A minibinder against a YopX domain protein from a marine sediment metagenome

A loop tryptophan, accompanied by a tyrosine from a nearby stretch of sequence, marked the binding site on the target, a YopX protein domain-containing protein from a marine sediment metagenome. All structures described here were computed, and every gain or loss in binding was likewise an estimate rather than a measurement.

Target sequence: MENNSFTRRMQHFYPGKEIFEIFYNSVEGKQCANVVQYKEQVILDALDKPKELLIKDKTISIRFDYPLTHEVSFEYNKKDGFTRLDLFRCIYEGYIKIYETEKDETGDPGAIEGLYNRKTSKGKFGIWGHYIDELLIEGVVYDSKDKVVELIIGS

Starting binder, 68 residues: MTKKEIEERADVIRENLEIMRELKEKAEQKLEENDGDEDEAQRLANKIFSLAERIFEAENVLEKVLAQ

Predicted structure:
């Protein structure tokens, strides 16, 4: 895992910040974790190094901006800091809160088949492009000075 | 797919492209207005780059949909 291509790519974009991959191991090798897979208990055994402590700080914020028109940050507290599994859980819970809040406000916008299959909703977050089950977490970027986590999300 | 179905799918992609382009333009404006905050400038530059990649992907998807 040392000097892996993901970390080198992200360090170019986030100089001086800590970068942590979040992925699961499969028969076919390393794979990005779908955000909603956290609720699938089987993924707990597949997540790479789930109990590795990544962030020692007890309080962090996570910035959610993709695929939102209006970004939001939520604060998270863990007495013993944040493991990879803890971060995955926080990301899942944050996205669930975002998508459920918008659905409660504006209703389900409808889906079509294929990429970019979600109509935009004009709610608090202005979600566009993707339903939650299309979001792939690749990793996080941590700014230890400001205690802010930014997300590396694919789709 | 029928012509109507192709057009409906294309319209959703176009709507998402409009949103992404607007977000990119807003990020570019904020970057131009940035007052020496290096961390914010980097965040905005990364957002602009990411949006450009996603716009390109969505344009390719749209092209394929319209070519059916």
């Amino acid at each position: 895992m040392e000097n892996n291509s993901f970390t080198r790519r992200m360090q170019h974009f986030y100089p001086g910040k800590e970068i942590f991959e979040i992925f699961y191991n499969s028969v076919e090798g390393k794979q990005c974790a779908n955000v909603v897979q956290y609720k699938e208990q089987v993924i707990l055994d597949a997540l790479d190094k789930p109990k590795e402590l990544l962030i020692k700080d007890k309080t962090i914020s996570i910035r959610f901006d993709y695929p939102l028109t209006h970004e939001v940050s939520f604060e998270y507290n863990k007495k013993d800091g944040f493991t990879r599994l803890d971060l995955f859980r926080c990301i899942y819970e944050g996205y669930i809160k975002i998508y459920e809040t918008e659905k409660d406000e504006t209703g389900d916008p409808g889906a079509i088949e294929g990429l970019y299959n979600r109509k935009t909703s004009k709610g608090k977050f202005g979600i566009w492009g993707h339903y939650i089950d299309e979001l792939l977490i690749e990793g996080v970027v941590y700014d230890s000075k400001d205690k802010v986590v930014e997300l590396i999300i694919g789709s | 797919m029928t012509k109507k179905e192709i057009e409906e799918r294309a319209d959703v992609i176009r709507e998402n492209l409009e949103i992404m382009r607007e977000l990119k333009e807003k990020a570019e404006q904020k970057l131009e207005e940035n007052d020496g905050d290096e961390d914010e400038a980097q965040r905005l530059a990364n957002k602009i780059f990411s949006l450009a990649e996603r716009i390109f992907e969505a344009e390719n998807v749209l092209e394929k949909v319209l070519a059916q």

Helix 1 of the binder lay along the target loops bearing Y116 and that tryptophan, W128. Helix 2 ran from the target's F13 and a charged patch around R63 and E71 back to Y116. Each variant was made from the incumbent, the best design at that point, and compared with it.

(1) In terms of predicted binding, M20->L with F49->L was a large step backward from the starting design. Binder M20 had rested against target Y116 and W128, and binder F49 against target F13. The variant could not be placed reliably on the target. Leucine may have lacked the reach of methionine or the flat face of phenylalanine, but the two effects were not separated.

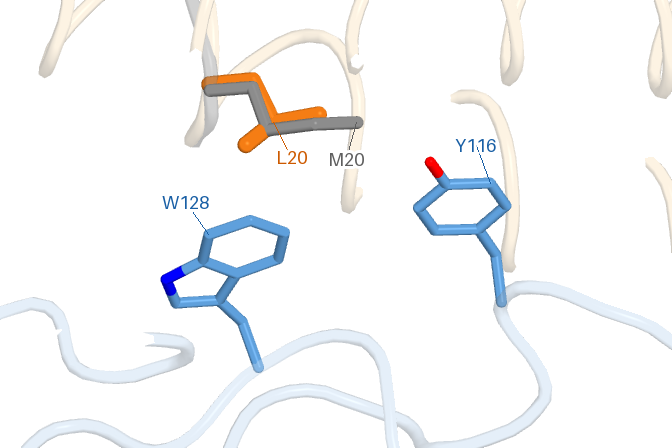
M20->L beside target Y116 and W128, with the variant overlaid on the earlier pose, the old side chain gray, the new one orange and target residues blue. Dashes in these pictures mark polar contacts in a single prediction; the description keeps to bonds found in a majority of the models.

(2) Applied to the incumbent, R9->I with R43->L was predicted to disfavor binding strongly. In helix 1, R9 had contacted target I112 and hydrogen-bonded to the E113 backbone. In helix 2, R43 had formed a salt bridge with target E71 and lain against E150, despite the like charge of R63 nearby. Neither aliphatic replacement could make such polar contacts, and no dependable binding mode emerged.

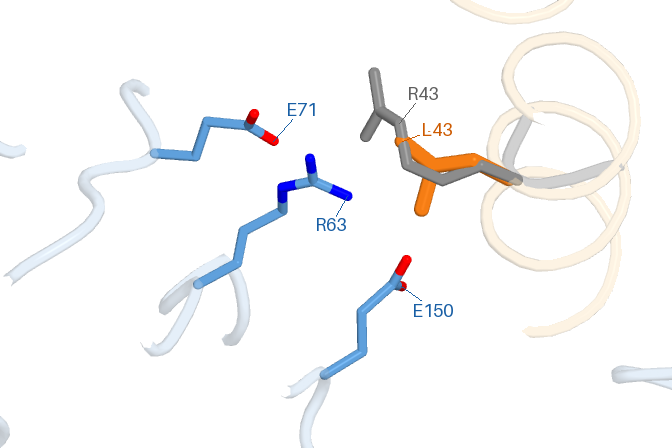
R43->L near target R63, E71 and E150, overlaid on the earlier pose.

(3) What D39->S did to predicted binding was strengthen it. This helix 2 aspartate had sat close to target D143 and D146, whereas serine only grazed those residues and K17. Relief of charge repulsion was the likely cause. Binder K47 also gained a salt bridge with target E71, and binder E8 a contact with I112. The variant became the incumbent.

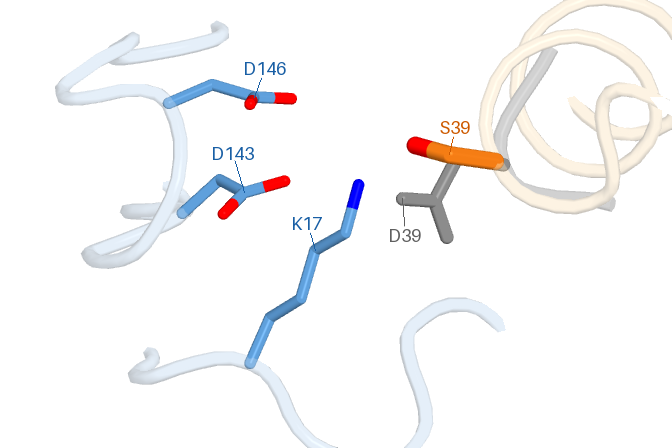
D39->S with target K17, D143 and D146.

(4) E8->T with V61->I, compared with the incumbent, was predicted to reduce affinity sharply. The shorter T8 in helix 1 scarcely reached target I112, while I61 in helix 2 kept valine's contact with target L115. Hydrogen bonds from binder R9 to target N117 and from binder N16 to the Y116 backbone disappeared, suggesting that helix 1 sat less well. D39->S remained the only retained change.

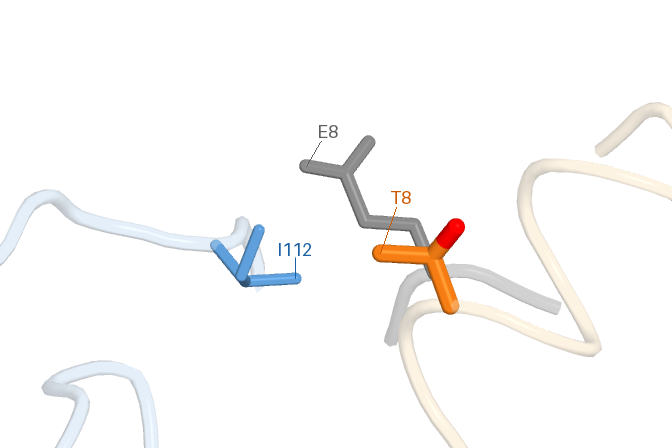
E8->T with target I112.

(5) In modelled binding, E15->D with E57->A fell far behind the incumbent. In helix 1, E15 had only brushed target K119 and T120, and D15 made no persistent contact. In helix 2, E57 had lain against target Y116 and hydrogen-bonded to it, and alanine did neither. That was the more obvious loss, although neither substitution was tested alone.

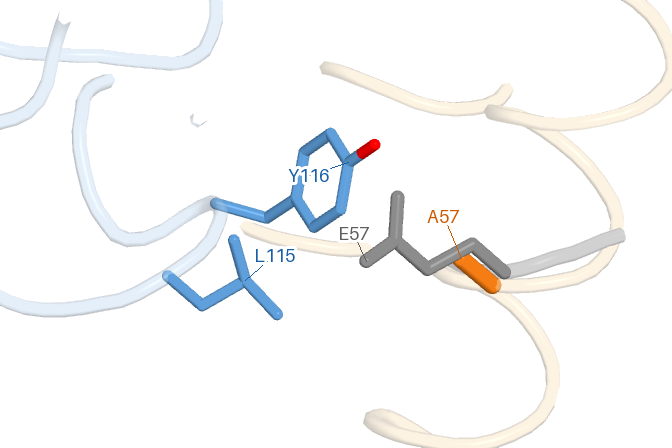
E57->A with target L115 and Y116.

(6) Applied to the incumbent, E15->D with L23->Q strongly disfavored computed binding. Binder L23 in helix 1 had nestled against target T69 and W128, whereas E15 had been marginal. The variant had no trustworthy placement. A polar amide was plausibly a poor partner for the tryptophan ring, though a contribution from D15 could not be excluded.

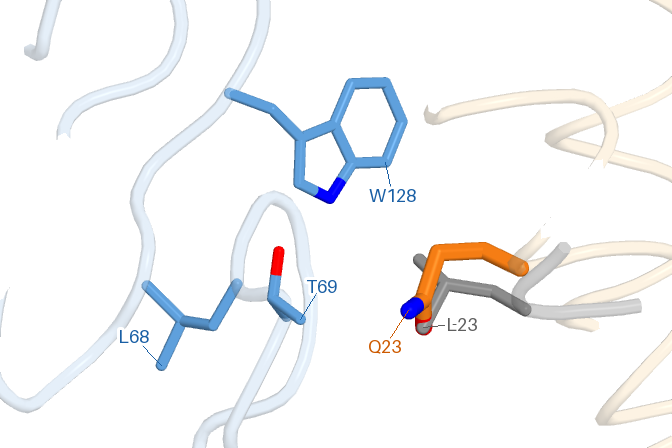
L23->Q with target L68, T69 and W128.

(7) R43->Q alone weakened predicted binding greatly, and no reliable complex was obtained. Glutamine kept some hydrogen-bonding capacity but lacked the charge for a salt bridge with target E71. Pairing with the target's acidic residues apparently mattered more at this binder position than any repulsion from R63.

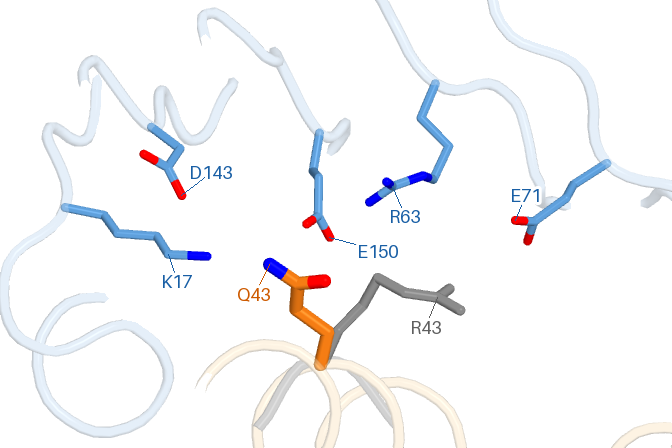
R43->Q near target K17, R63, E71, D143 and E150, overlaid on the earlier pose.

(8) R43->K with F49->Q, compared with the incumbent, was expected to reduce affinity severely. Lysine preserved the charge facing target E71 but lacked arginine's reach and broad guanidinium group, while glutamine removed the ring that had met target F13. The binding mode was uncertain, and the paired changes left open whether lysine alone would have sufficed.

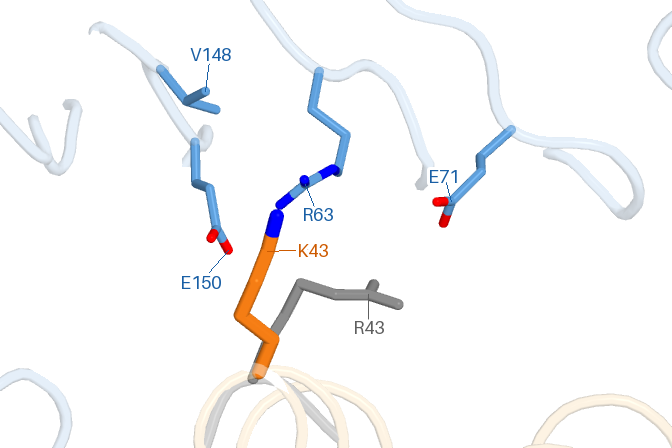
R43->K near target R63, E71, V148 and E150, overlaid on the earlier pose.

(9) In terms of predicted binding, E15->D with I19->T was an improvement over the incumbent. D15 now lay against target K119 and hydrogen-bonded to both the side chain and the backbone of T120. One helical turn along, T19 kept isoleucine's contact with target W128 and added its own hydrogen bond to T120. Two short polar side chains thus appeared to suit that threonine. Because D15 had made no lasting contact in variant 5, its usefulness may have depended on T19. Binder S39 also gained a hydrogen bond to target K17. Both substitutions were carried forward.

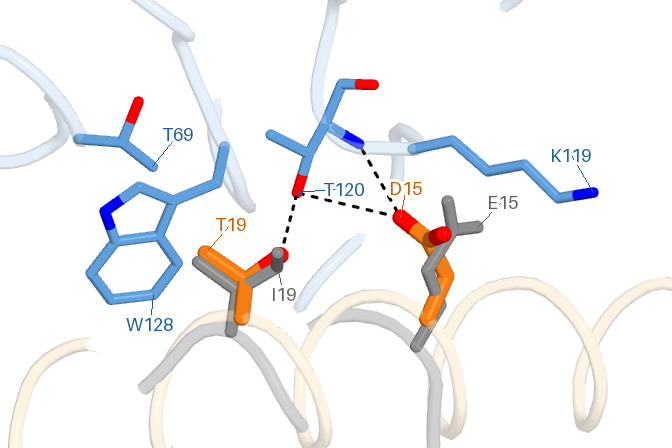
I19->T and E15->D with target T69, K119, T120 and W128.

(10) Applied to the new incumbent, D15->E with R43->A was predicted to disfavor binding heavily. The first substitution lengthened the side chain that had bonded to target T120, and the second removed the arginine paired with target E71. No credible pose was found, as with every earlier replacement of R43, so the cost of the reversion itself was unknown.

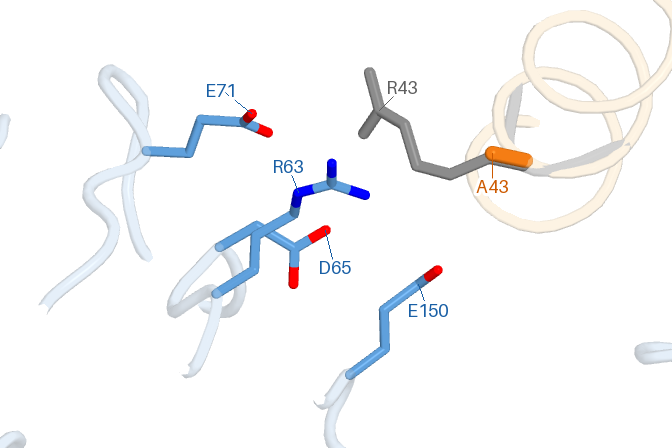
R43->A near target R63, D65, E71 and E150, overlaid on the earlier pose.

(11) The modelled effect of R9->L with R54->Q was to strengthen binding. Binder R9 had hydrogen-bonded to the backbone of target E113, L115 and Y116, whereas leucine simply leaned on I112. In helix 2, R54 had hydrogen-bonded to target Y66 and S155, whereas glutamine only skimmed Y66, Y116 and W128. Binder V12 traded contact with target N117 for Y116. Closer nonpolar packing may have helped, but with hydrogen bonds lost, the contacts did not readily explain the gain. The pair entered the incumbent.

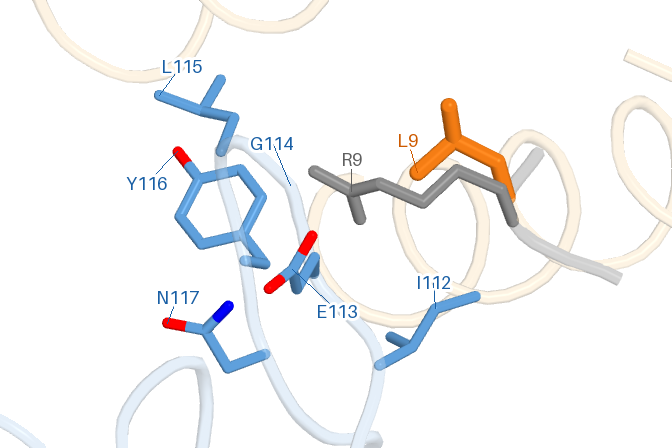
R9->L with target residues I112 through N117.

(12) M20->V with F49->R, compared with the incumbent, was predicted to reduce affinity. Valine still touched target W128 but no longer reached Y116, and arginine maintained contact with target F13. Binder V12 and N16 also lost their packing against Y116. Poorer coverage of that tyrosine was a plausible cause, although R49 may have contributed.

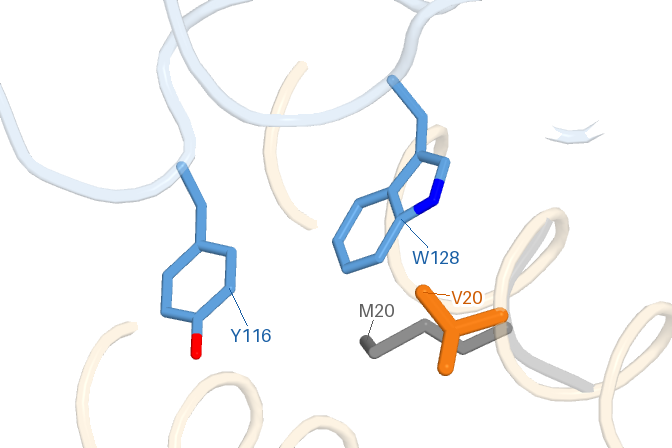
M20->V with target Y116 and W128.

(13) For computed binding, E40->K was a large step backward. Neither side chain at this helix 2 position made a lasting contact with the target, yet binder V12 and N16 lost packing against target Y116, and binder E57 lost a contact it had by then formed with L115. The charge reversal may have acted indirectly, as no local contact accounted for the result.

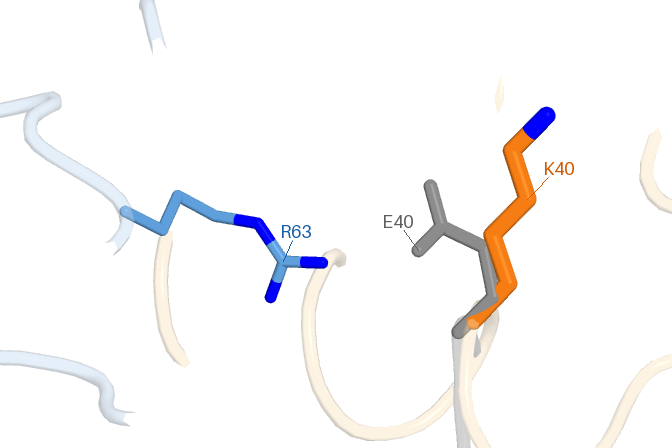
E40->K with target R63.

(14) Applied to the incumbent, L23->Y was predicted to disfavor binding strongly, and the variant could not be positioned with confidence. Tyrosine was probably too bulky for the space that leucine had filled against target T69 and W128. Together with variant 6, this suggested a preference for a medium-sized nonpolar side chain.

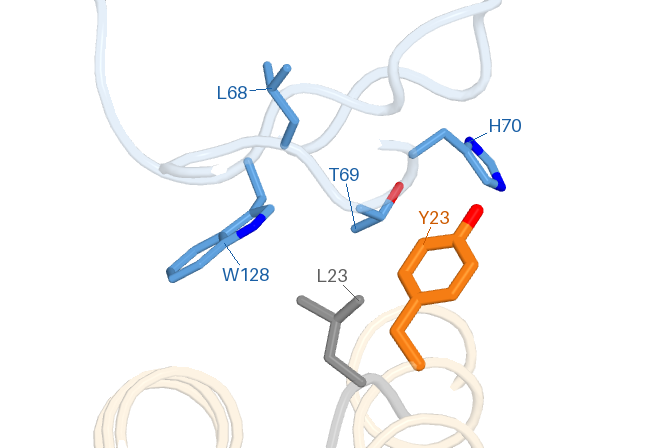
L23->Y with target L68, T69, H70 and W128.

(15) What N16->L did to predicted binding was weaken it greatly. This helix 1 asparagine had rested on target Y116 while hydrogen-bonding to the backbone of R118 and G129. Leucine, though similar in size, could not satisfy those backbone groups, which probably explained the absence of a well-defined complex.

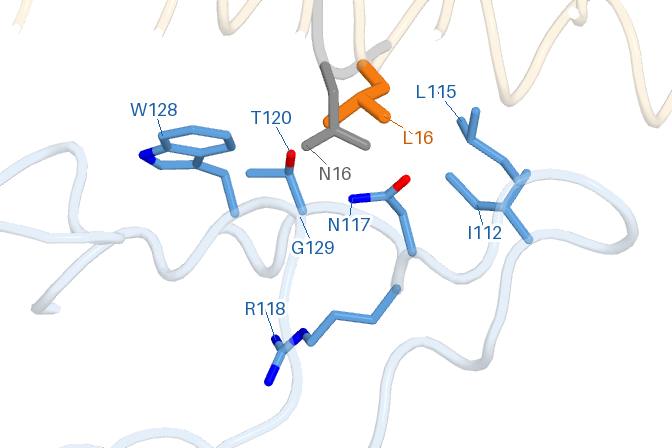
N16->L with target I112, L115, N117, R118, T120, W128 and G129.

(16) E8->H with V12->T, compared with the incumbent, was predicted to lower affinity. Histidine made fuller contact with target I112 than glutamate had. T12 kept valine's contacts with target R118 and K119 and added N117, but lost I112 and Y116. Its hydroxyl may have been ill suited to those hydrophobic neighbors, although the substitutions were not tested separately.

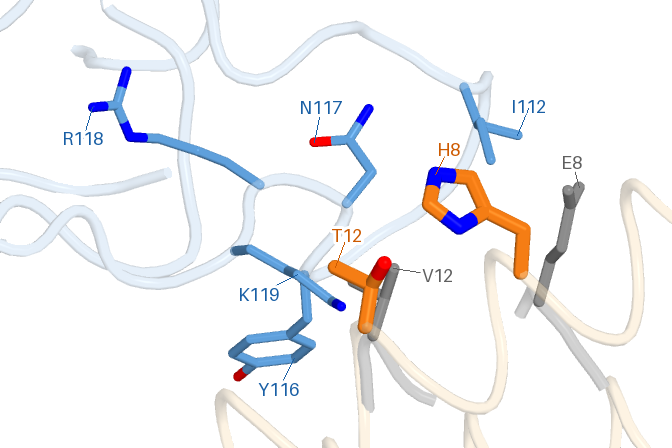
V12->T and E8->H with target I112, Y116, N117, R118 and K119.

(17) In terms of modelled binding, Q42->Y was a major setback relative to the incumbent. Both side chains at this helix 2 position lay against target P15. The losses appeared in helix 1, where V12 parted from target I112 and Y116, and N16 from Y116. The larger ring may have shifted the binder, but its own contact offered no explanation.

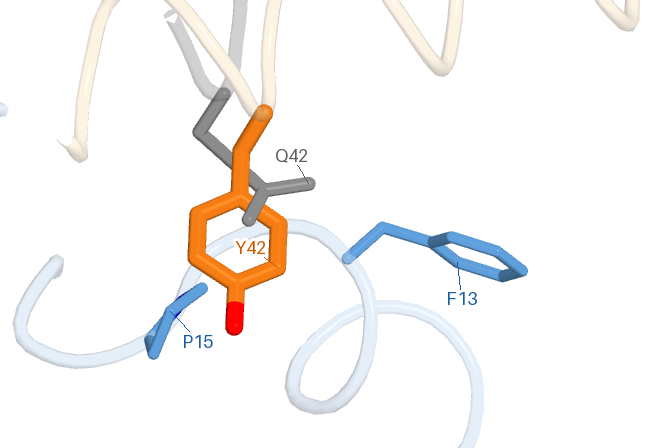
Q42->Y with target F13 and P15.

(18) Applied to the incumbent, E40->K with E57->S strongly disfavored predicted binding and left the pose unresolved. Binder E40 had made no persistent target contact, and serine was probably too short to reach target L115 as E57 had. Since E40->K alone had been very damaging, no separate cost could be assigned to S57.

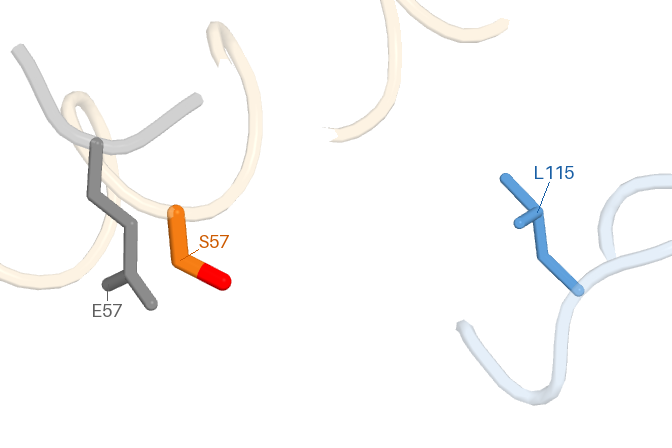
E57->S with target L115.

Variant 11 was the best design overall, carrying R9->L, E15->D, I19->T, D39->S and R54->Q. It was predicted to bind far better than the starting design, with a confidently modelled interface.

Final binder: MTKKEIEELADVIRDNLETMRELKEKAEQKLEENDGDESEAQRLANKIFSLAEQIFEAENVLEKVLAQ

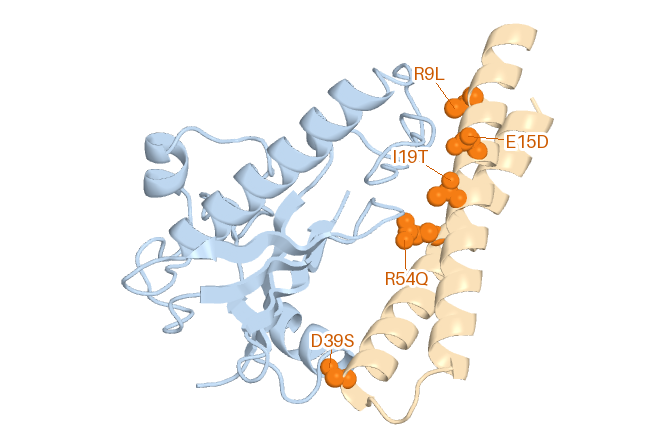
The final complex, with the target pale blue, the binder pale orange and side chains that differ from the start shown as orange spheres.

The predictions favored a binder whose first helix combined nonpolar packing with short hydrogen-bonding side chains. L9, V12, M20 and L23 covered target I112, Y116 and W128, the amide of N16 engaged the R118 and G129 backbone, and D15 and T19 together bonded to T120. On the second helix, they favored arginine at 43, which finally bridged to target D65 and E71 and was supported by K47 at D65, and a small neutral residue at 39. Binder N46 and F49 met target F13, while E57, A58 and V61 met L115 and Y116, although these positions were never varied alone.

The clearest features to avoid were an acid at binder position 39, loss of R43, leucine at 16, tyrosine at 23 or 42, and lysine at 40. Replacements of V12, M20, F49 and E57 also fared poorly in the predictions, but only in combination with other substitutions.